The binder covers a patch of a NUDIX domain-containing protein from Pseudonocardiaceae, where a floor of short strands is bordered by loops and by two helices, one largely acidic and the other rich in arginine.

The target sequence is MPGQPSSGDPASTTYPADWHATLPGFPVAGGALLFDSDDRLLLVKPVYKAGWEIPGGIAEAGDSPWMTCVREIREELGFDLESGRLLCVDWVPPEPGCRAMLGFVFDGGVLDGELRKSLRPCDPELQAIEFVAPDDLADRCSPRLVRRVTGALRARAAGVTTFMEAGQSVERSW

The starting design, a 63-residue minibinder, is SIKEKLKEVWEKIVEEKKLSSKEELKEGFEKLKRKVPFFYFDGDDSIDEEVREAIKELGEKVQ

The two are predicted to dock like this:
Amino acid sequence: MPGQPSSGDPASTTYPADWHATLPGFPVAGGALLFDSDDRLLLVKPVYKAGWEIPGGIAEAGDSPWMTCVREIREELGFDLESGRLLCVDWVPPEPGCRAMLGFVFDGGVLDGELRKSLRPCDPELQAIEFVAPDDLADRCSPRLVRRVTGALRARAAGVTTFMEAGQSVERSW
Amino acid sequence: SIKEKLKEVWEKIVEEKKLSSKEELKEGFEKLKRKVPFFYFDGDDSIDEEVREAIKELGEKVQ
Repeated sequence: MPGQPSSGDPASTTYPADWHATLPGFPVAGGALLFDSDDRLLLVKPVYKAGWEIPGGIAEAGDSPWMTCVREIREELGFDLESGRLLCVDWVPPEPGCRAMLGFVFDGGVLDGELRKSLRPCDPELQAIEFVAPDDLADRCSPRLVRRVTGALRARAAGVTTFMEAGQSVERSW
Repeated sequence: SIKEKLKEVWEKIVEEKKLSSKEELKEGFEKLKRKVPFFYFDGDDSIDEEVREAIKELGEKVQ
């Protein structure tokens, strides 16, 4: 079926009414870095795999990356994330049977002590949660996730937002 | 086993979200199916064959 991208205004009769639905797109994910008072990072453990992950999920229809992040944090951890700065966008390359994806990682901040004490996995698919020092991420997480989180931590420290591909910054001066 | 764990996860989702109609169950299961790839896309891993088969079998039982 032909896609119909061309120049012109959206009201042009040369486009079908749903022309925008024929454009290629990416799935979008939203996740957050959440910290304890010692700068350890909150990781979650899915019941069906060995590796640990940051909390988050895939955008549902109509969700922005931020709305996705907030919804997933509430579902997985039981609290409402009130604000967050975007730390990075990571383009995840396609794999056989999987489209490329855009992952958005937000700074969820340092959790207060009472919240930290009450945290538990709230989603049935999560087996455990744990605060992990950045130096220990490679023992828990895949290499790509370690690169993404490391890049996000650098962006956080520098007060910027960064773009990455497969967890590697496209900016060399970093 | 992975099949047993995923079945328990699905049953808890149905109970906690109070899913009852055919449409609600189907949509809830599609959400579960989307969550699994999220945790694999963050890594270098392909979705394990055991997990893929478990999701397929469970999906056939969802009306």

Every structure and outcome here is a computed prediction, untested by experiment. The binder meets the target through its first two helices and the loop that follows them. Each mutant is built on the running best and compared with it.

What happens with Y40L and D48N? The calculation shows no clear preference, so the starting design stays. The binder's Tyr40, in helix 2, rests against target Tyr48 and Lys49, whereas leucine finds no steady partner. Loop position 48 of the binder has no lasting contact in either form. The contacts do not explain why losing the ring costs so little here.

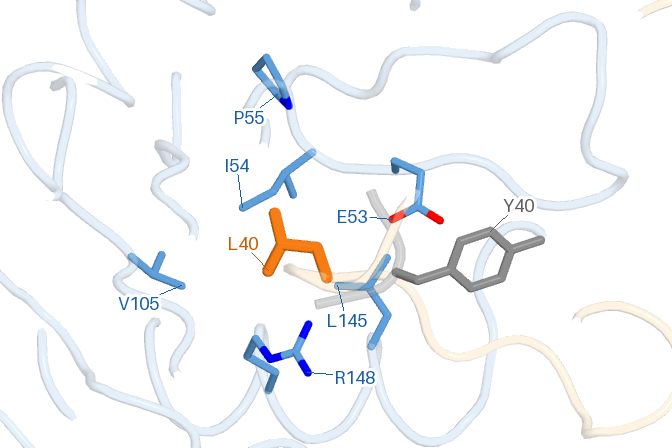
Y40L near target Glu53, Ile54 and Pro55, with the old binder laid onto the new pose, the old side chain gray, the new one orange and target residues blue. Only one of the repeated predictions is pictured each time, with dashes for its possible hydrogen bonds; the text follows the consensus of the predictions, so the two can differ.

How do F38V and F41V fare? They are expected to leave binding about the same, and neither is kept. In helix 2, valine at 38 holds on to target Gly57 and Ile58 but gives up Ala29 and Gly56. In the loop, valine at 41 still meets target Cys98 and Met101. Smaller hydrophobic groups apparently preserve enough of the packing.

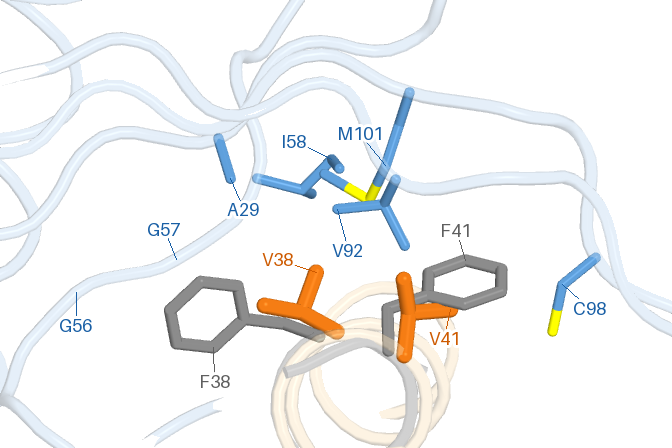
F38V and F41V among target Ala29, Gly57, Ile58, Cys98 and Met101.

And the loop substitutions G43Q and D44Q? The prediction hardly moves, and the running best stands. The binder's Asp44 loses its salt bridge to target Arg144, and both glutamines only graze the surface. New packing by binder Val9 and Phe41 may compensate.

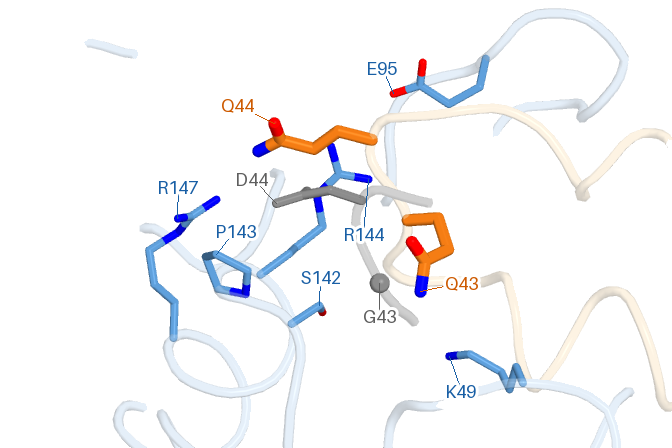
G43Q and D44Q beside target Lys49, Glu95, Arg144 and Arg147.

What about E16D with F38Y? This mutant is favored by the calculation and becomes the running best. Tyrosine keeps the phenylalanine's contacts with target Ala29, Gly56, Gly57 and Ile58, adds Glu53, and forms a hydrogen bond to the backbone of Ile54. A hydroxyl finding a polar partner while its ring stays packed is a plausible source of the gain. Binder Asp16, in helix 1, only brushes target Pro124, much as glutamate did, though the two substitutions are not tested apart.

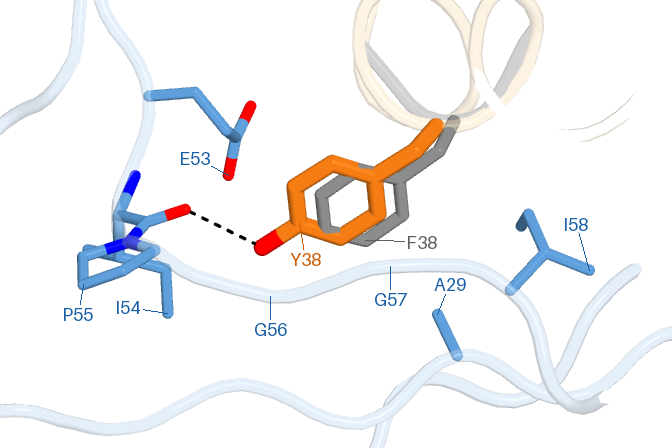
F38Y with target Ala29, Glu53, Ile54, Gly56, Gly57 and Ile58.

Suppose we make V36I and Y38F? The result is expected to be a weaker binder and is set aside. Position 36, in helix 2, leans on target Tyr48 either way. Phenylalanine at 38 still fills the site but cannot hydrogen bond to target Ile54, and binder Asp44 loses its bridge to target Arg144. This supports a role for the hydroxyl, although the isoleucine may also contribute.

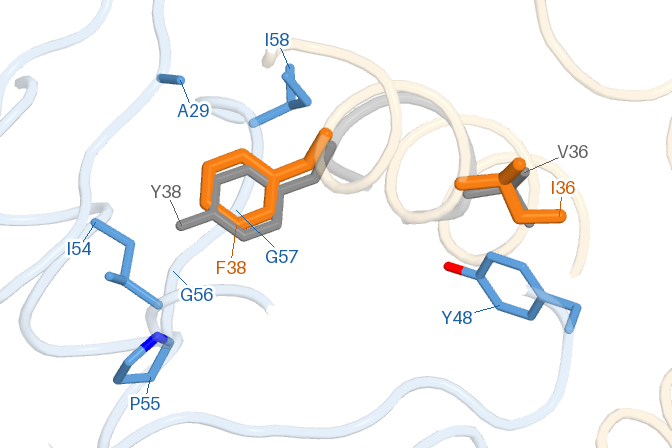
V36I and Y38F near target Tyr48, Ile54, Gly57 and Ile58.

Where do Y40K and F41R lead? The calculation disfavors them, and they are dropped. In the running best, Tyr40 lies against target Tyr48 and Lys49, and Phe41 against Ala29, Val92, Met101 and Arg148. Lysine and arginine make only glancing contacts, including with target Glu95. Flexible, charged chains probably suit this partly hydrophobic surface poorly.

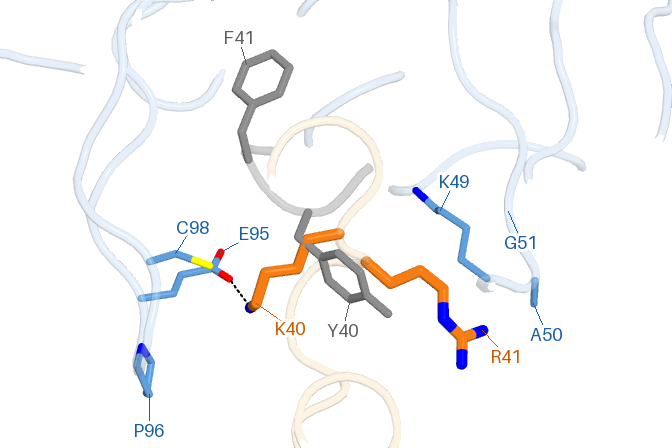
Y40K and F41R near target Lys49, Glu95 and Cys98, with the old binder laid onto the new pose.

What do I2V and Y40N do? They give a weaker predicted binder, which is not kept. Binder Ile2, in helix 1, and Tyr40 both pack against target Tyr48, and their shorter replacements scarcely reach it. Uncovering that ring from two sides may be the cost, since the earlier Y40L mutant, with Ile2 intact, was tolerated.

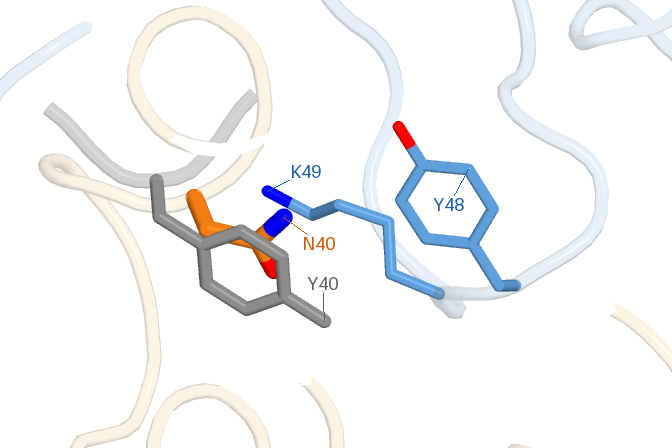
Y40N beside target Tyr48 and Lys49.

How does the calculation treat L6A and P37A? It favors them, and both enter the running best. Alanine at 6, in helix 1, retains only slight contact with target Tyr48, while alanine at 37 just grazes Ile58. Nearby, binder Lys31 gains a salt bridge to target Glu60, and Arg34 settles against Ile58 and Glu60. Proline lacks the backbone NH that a helix uses for hydrogen bonding, so replacing it may help helix 2 seat itself, but neither substitution is isolated.

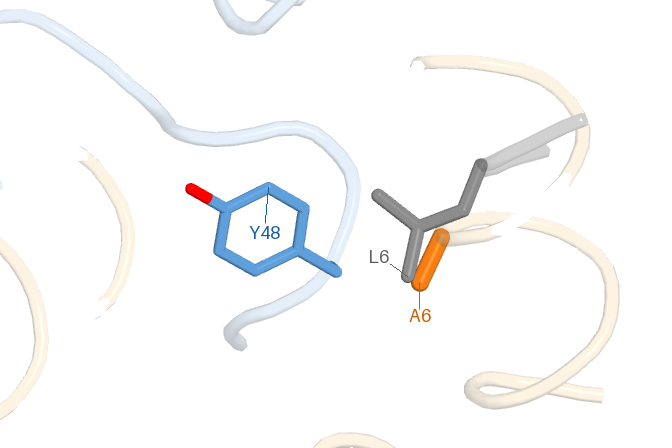
L6A next to target Tyr48.

What follows from R34F and D44W? This mutant is strongly disfavored and is discarded. Before the change, binder Arg34 pairs with target Glu60, and Asp44 hydrogen bonds to the backbone of target Arg144. Afterward, the calculation cannot place the binder reliably, so no new contacts can be read. Exchanging two charged groups for bulky rings may be too disruptive, though glutamine was tolerated at 44.

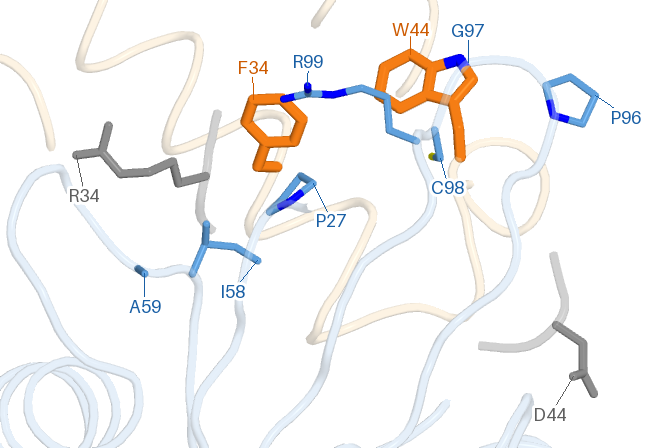
R34F and D44W with target Pro27, Ile58, Ala59, Cys98 and Arg99.

What if we introduce G43M and R52Q? Binding is expected to weaken, so the running best holds. Methionine adds packing on target Lys49 and a backbone hydrogen bond to Arg144. Glutamine at 52, in helix 3, gives up the arginine's contact with target Gly97, and binder Leu32 leaves target Glu125. These losses may outweigh the gains, but the contacts do not settle the cause.

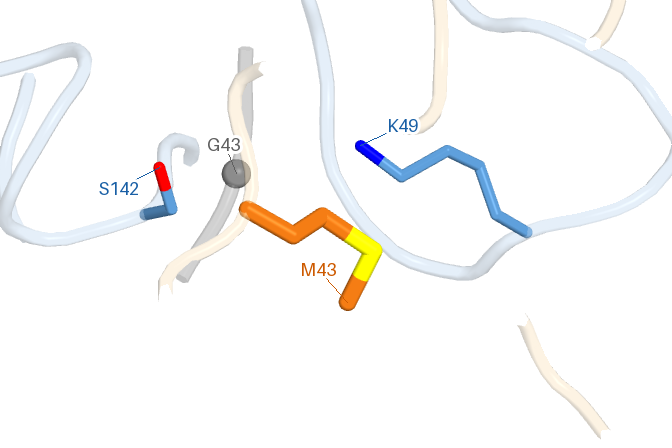
G43M near target Lys49 and Ser142.

How about I2F and L32F? This is expected to be a stronger binder, and it becomes the running best. Where isoleucine met only target Tyr48, Phe2 spreads across Tyr48, Lys49 and Ala50. Binder Ala6 and Val9 now pack on Tyr48 too, and Asp42 gains a salt bridge to target Lys49. Phe32, in helix 2, meets target Glu125 as leucine did. Fuller coverage of the Tyr48 loop is the likelier explanation, although the credit belongs to the pair.

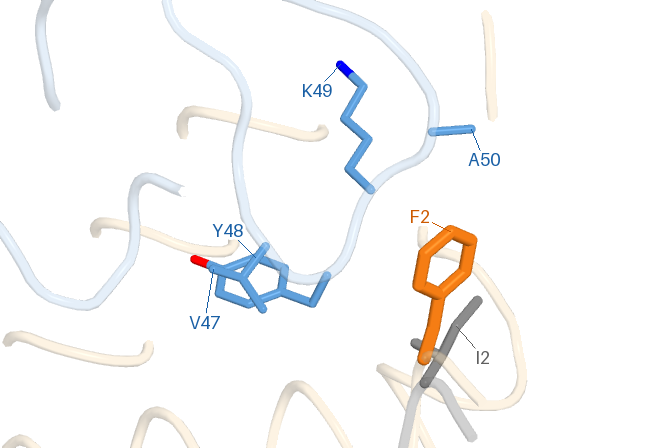
I2F along target Val47, Tyr48, Lys49 and Ala50.

What is the effect of K12R with D45K? The pair is disfavored and left behind. Arginine, in helix 1, keeps the lysine's packing on target Pro124 and adds a hydrogen bond to its backbone. Loop position 45 has no steady partner before or after. Binder Asp42 loses its bridge to target Lys49, but the contacts give no firm reason for the decline.

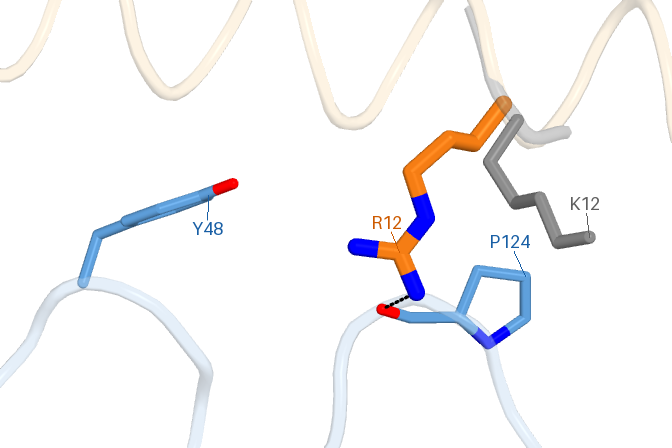
K12R with target Pro124 and Tyr48.

What becomes of K17Y and Y40F? The mutant is predicted to bind more weakly and is not adopted. Tyrosine at 17, in helix 1, brushes target Asp123 where lysine had no lasting contact. Phe40 keeps the packing on target Tyr48 and Lys49 but loses the hydrogen bond that Tyr40 now makes to the Tyr48 backbone. That hydroxyl may matter in this design, though binder Lys35 also trades target Glu76 for Glu75.

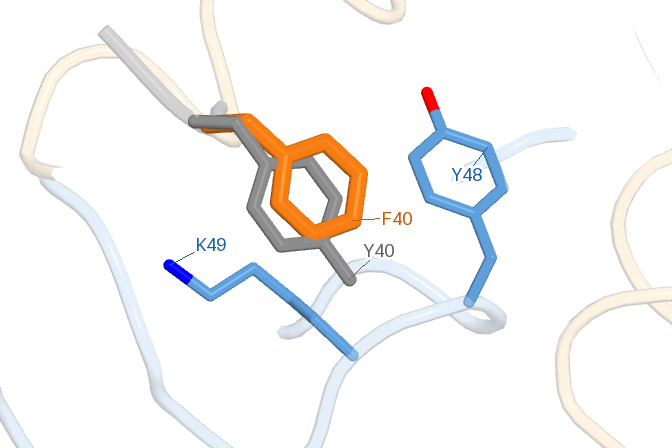
Y40F against target Tyr48 and Lys49.

And K12R paired with D16K? The calculation rates it about level, so nothing is carried forward. Arg12 packs on target Pro124 as lysine did. Lys16 reaches farther than aspartate, meeting Pro124 and hydrogen bonding to the backbone of target Cys122. Losing the bridge between binder Asp42 and target Lys49 may offset this.

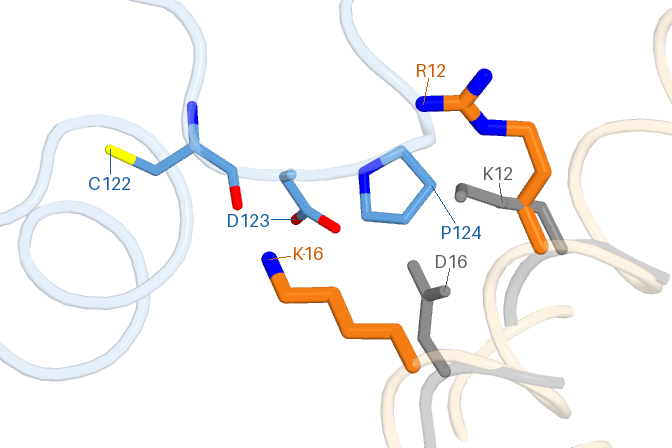
K12R and D16K beside target Cys122, Asp123 and Pro124.

What do F41S and D45K bring? Predicted binding is essentially unchanged, and the running best remains. Serine still touches target Met101, by now the phenylalanine's only partner, and position 45 again has no steady contact. As with valine earlier, position 41 seems not to need a ring.

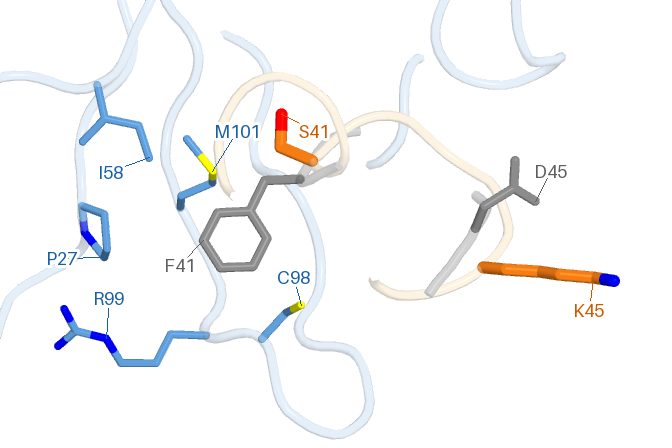
F41S and D45K with target Ile58, Cys98 and Met101.

What happens with Y38E and D42N? The mutant is expected to be a much weaker binder and is rejected. Glutamate loses the tyrosine's hydrogen bond and much of its packing, and brings negative charge close to target Glu53 and Glu72. Asn42 hydrogen bonds to target Glu53 and Arg148 but gives up the salt bridges to Lys49 and Arg148. The binder shifts, and Phe2 leaves the Tyr48 loop. Repulsion at 38 is a likely cause, though both substitutions may contribute.

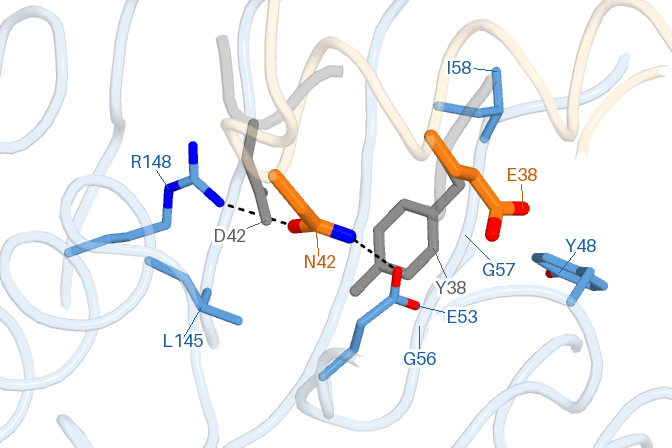
Y38E and D42N among target Glu53, Gly57, Ile58 and Arg148.

The best design overall carries I2F, L6A, E16D, L32F, P37A and F38Y. It is strongly favored over the start, with a confidently predicted interface.

Its sequence is SFKEKAKEVWEKIVEDKKLSSKEELKEGFEKFKRKVAYFYFDGDDSIDEEVREAIKELGEKVQ

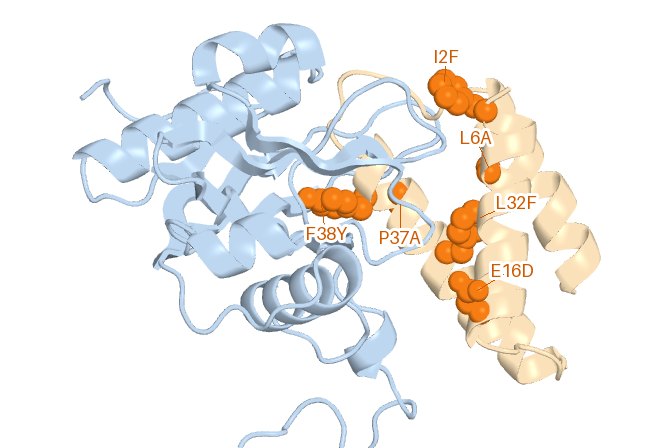
The whole final complex, with the target pale blue, the binder pale orange and side chains that differ from the start as orange spheres.

So what does this target want? The predictions favor a tyrosine at binder position 38, lying over target Gly56 to Ile58 and hydrogen bonding to the Ile54 backbone. They favor enclosing target Tyr48 with Phe2, Tyr40 and smaller hydrophobic residues at 6, 9 and 36, while binder Phe39 packs between target Pro46 and Leu126. In the best model, basic residues at 31, 34 and 35 face target Glu60, Glu72, Glu75 and Glu76, and aspartates at 42 and 44 face target Lys49, Arg148 and Arg144. Alanine appears to suit 37, and 41 tolerates small neutral groups. Since every substitution came paired, the warnings are provisional: avoid an acid at 38, basic residues at 40 and 41, shortening 2 and 40 together, and bulky rings at both 34 and 44.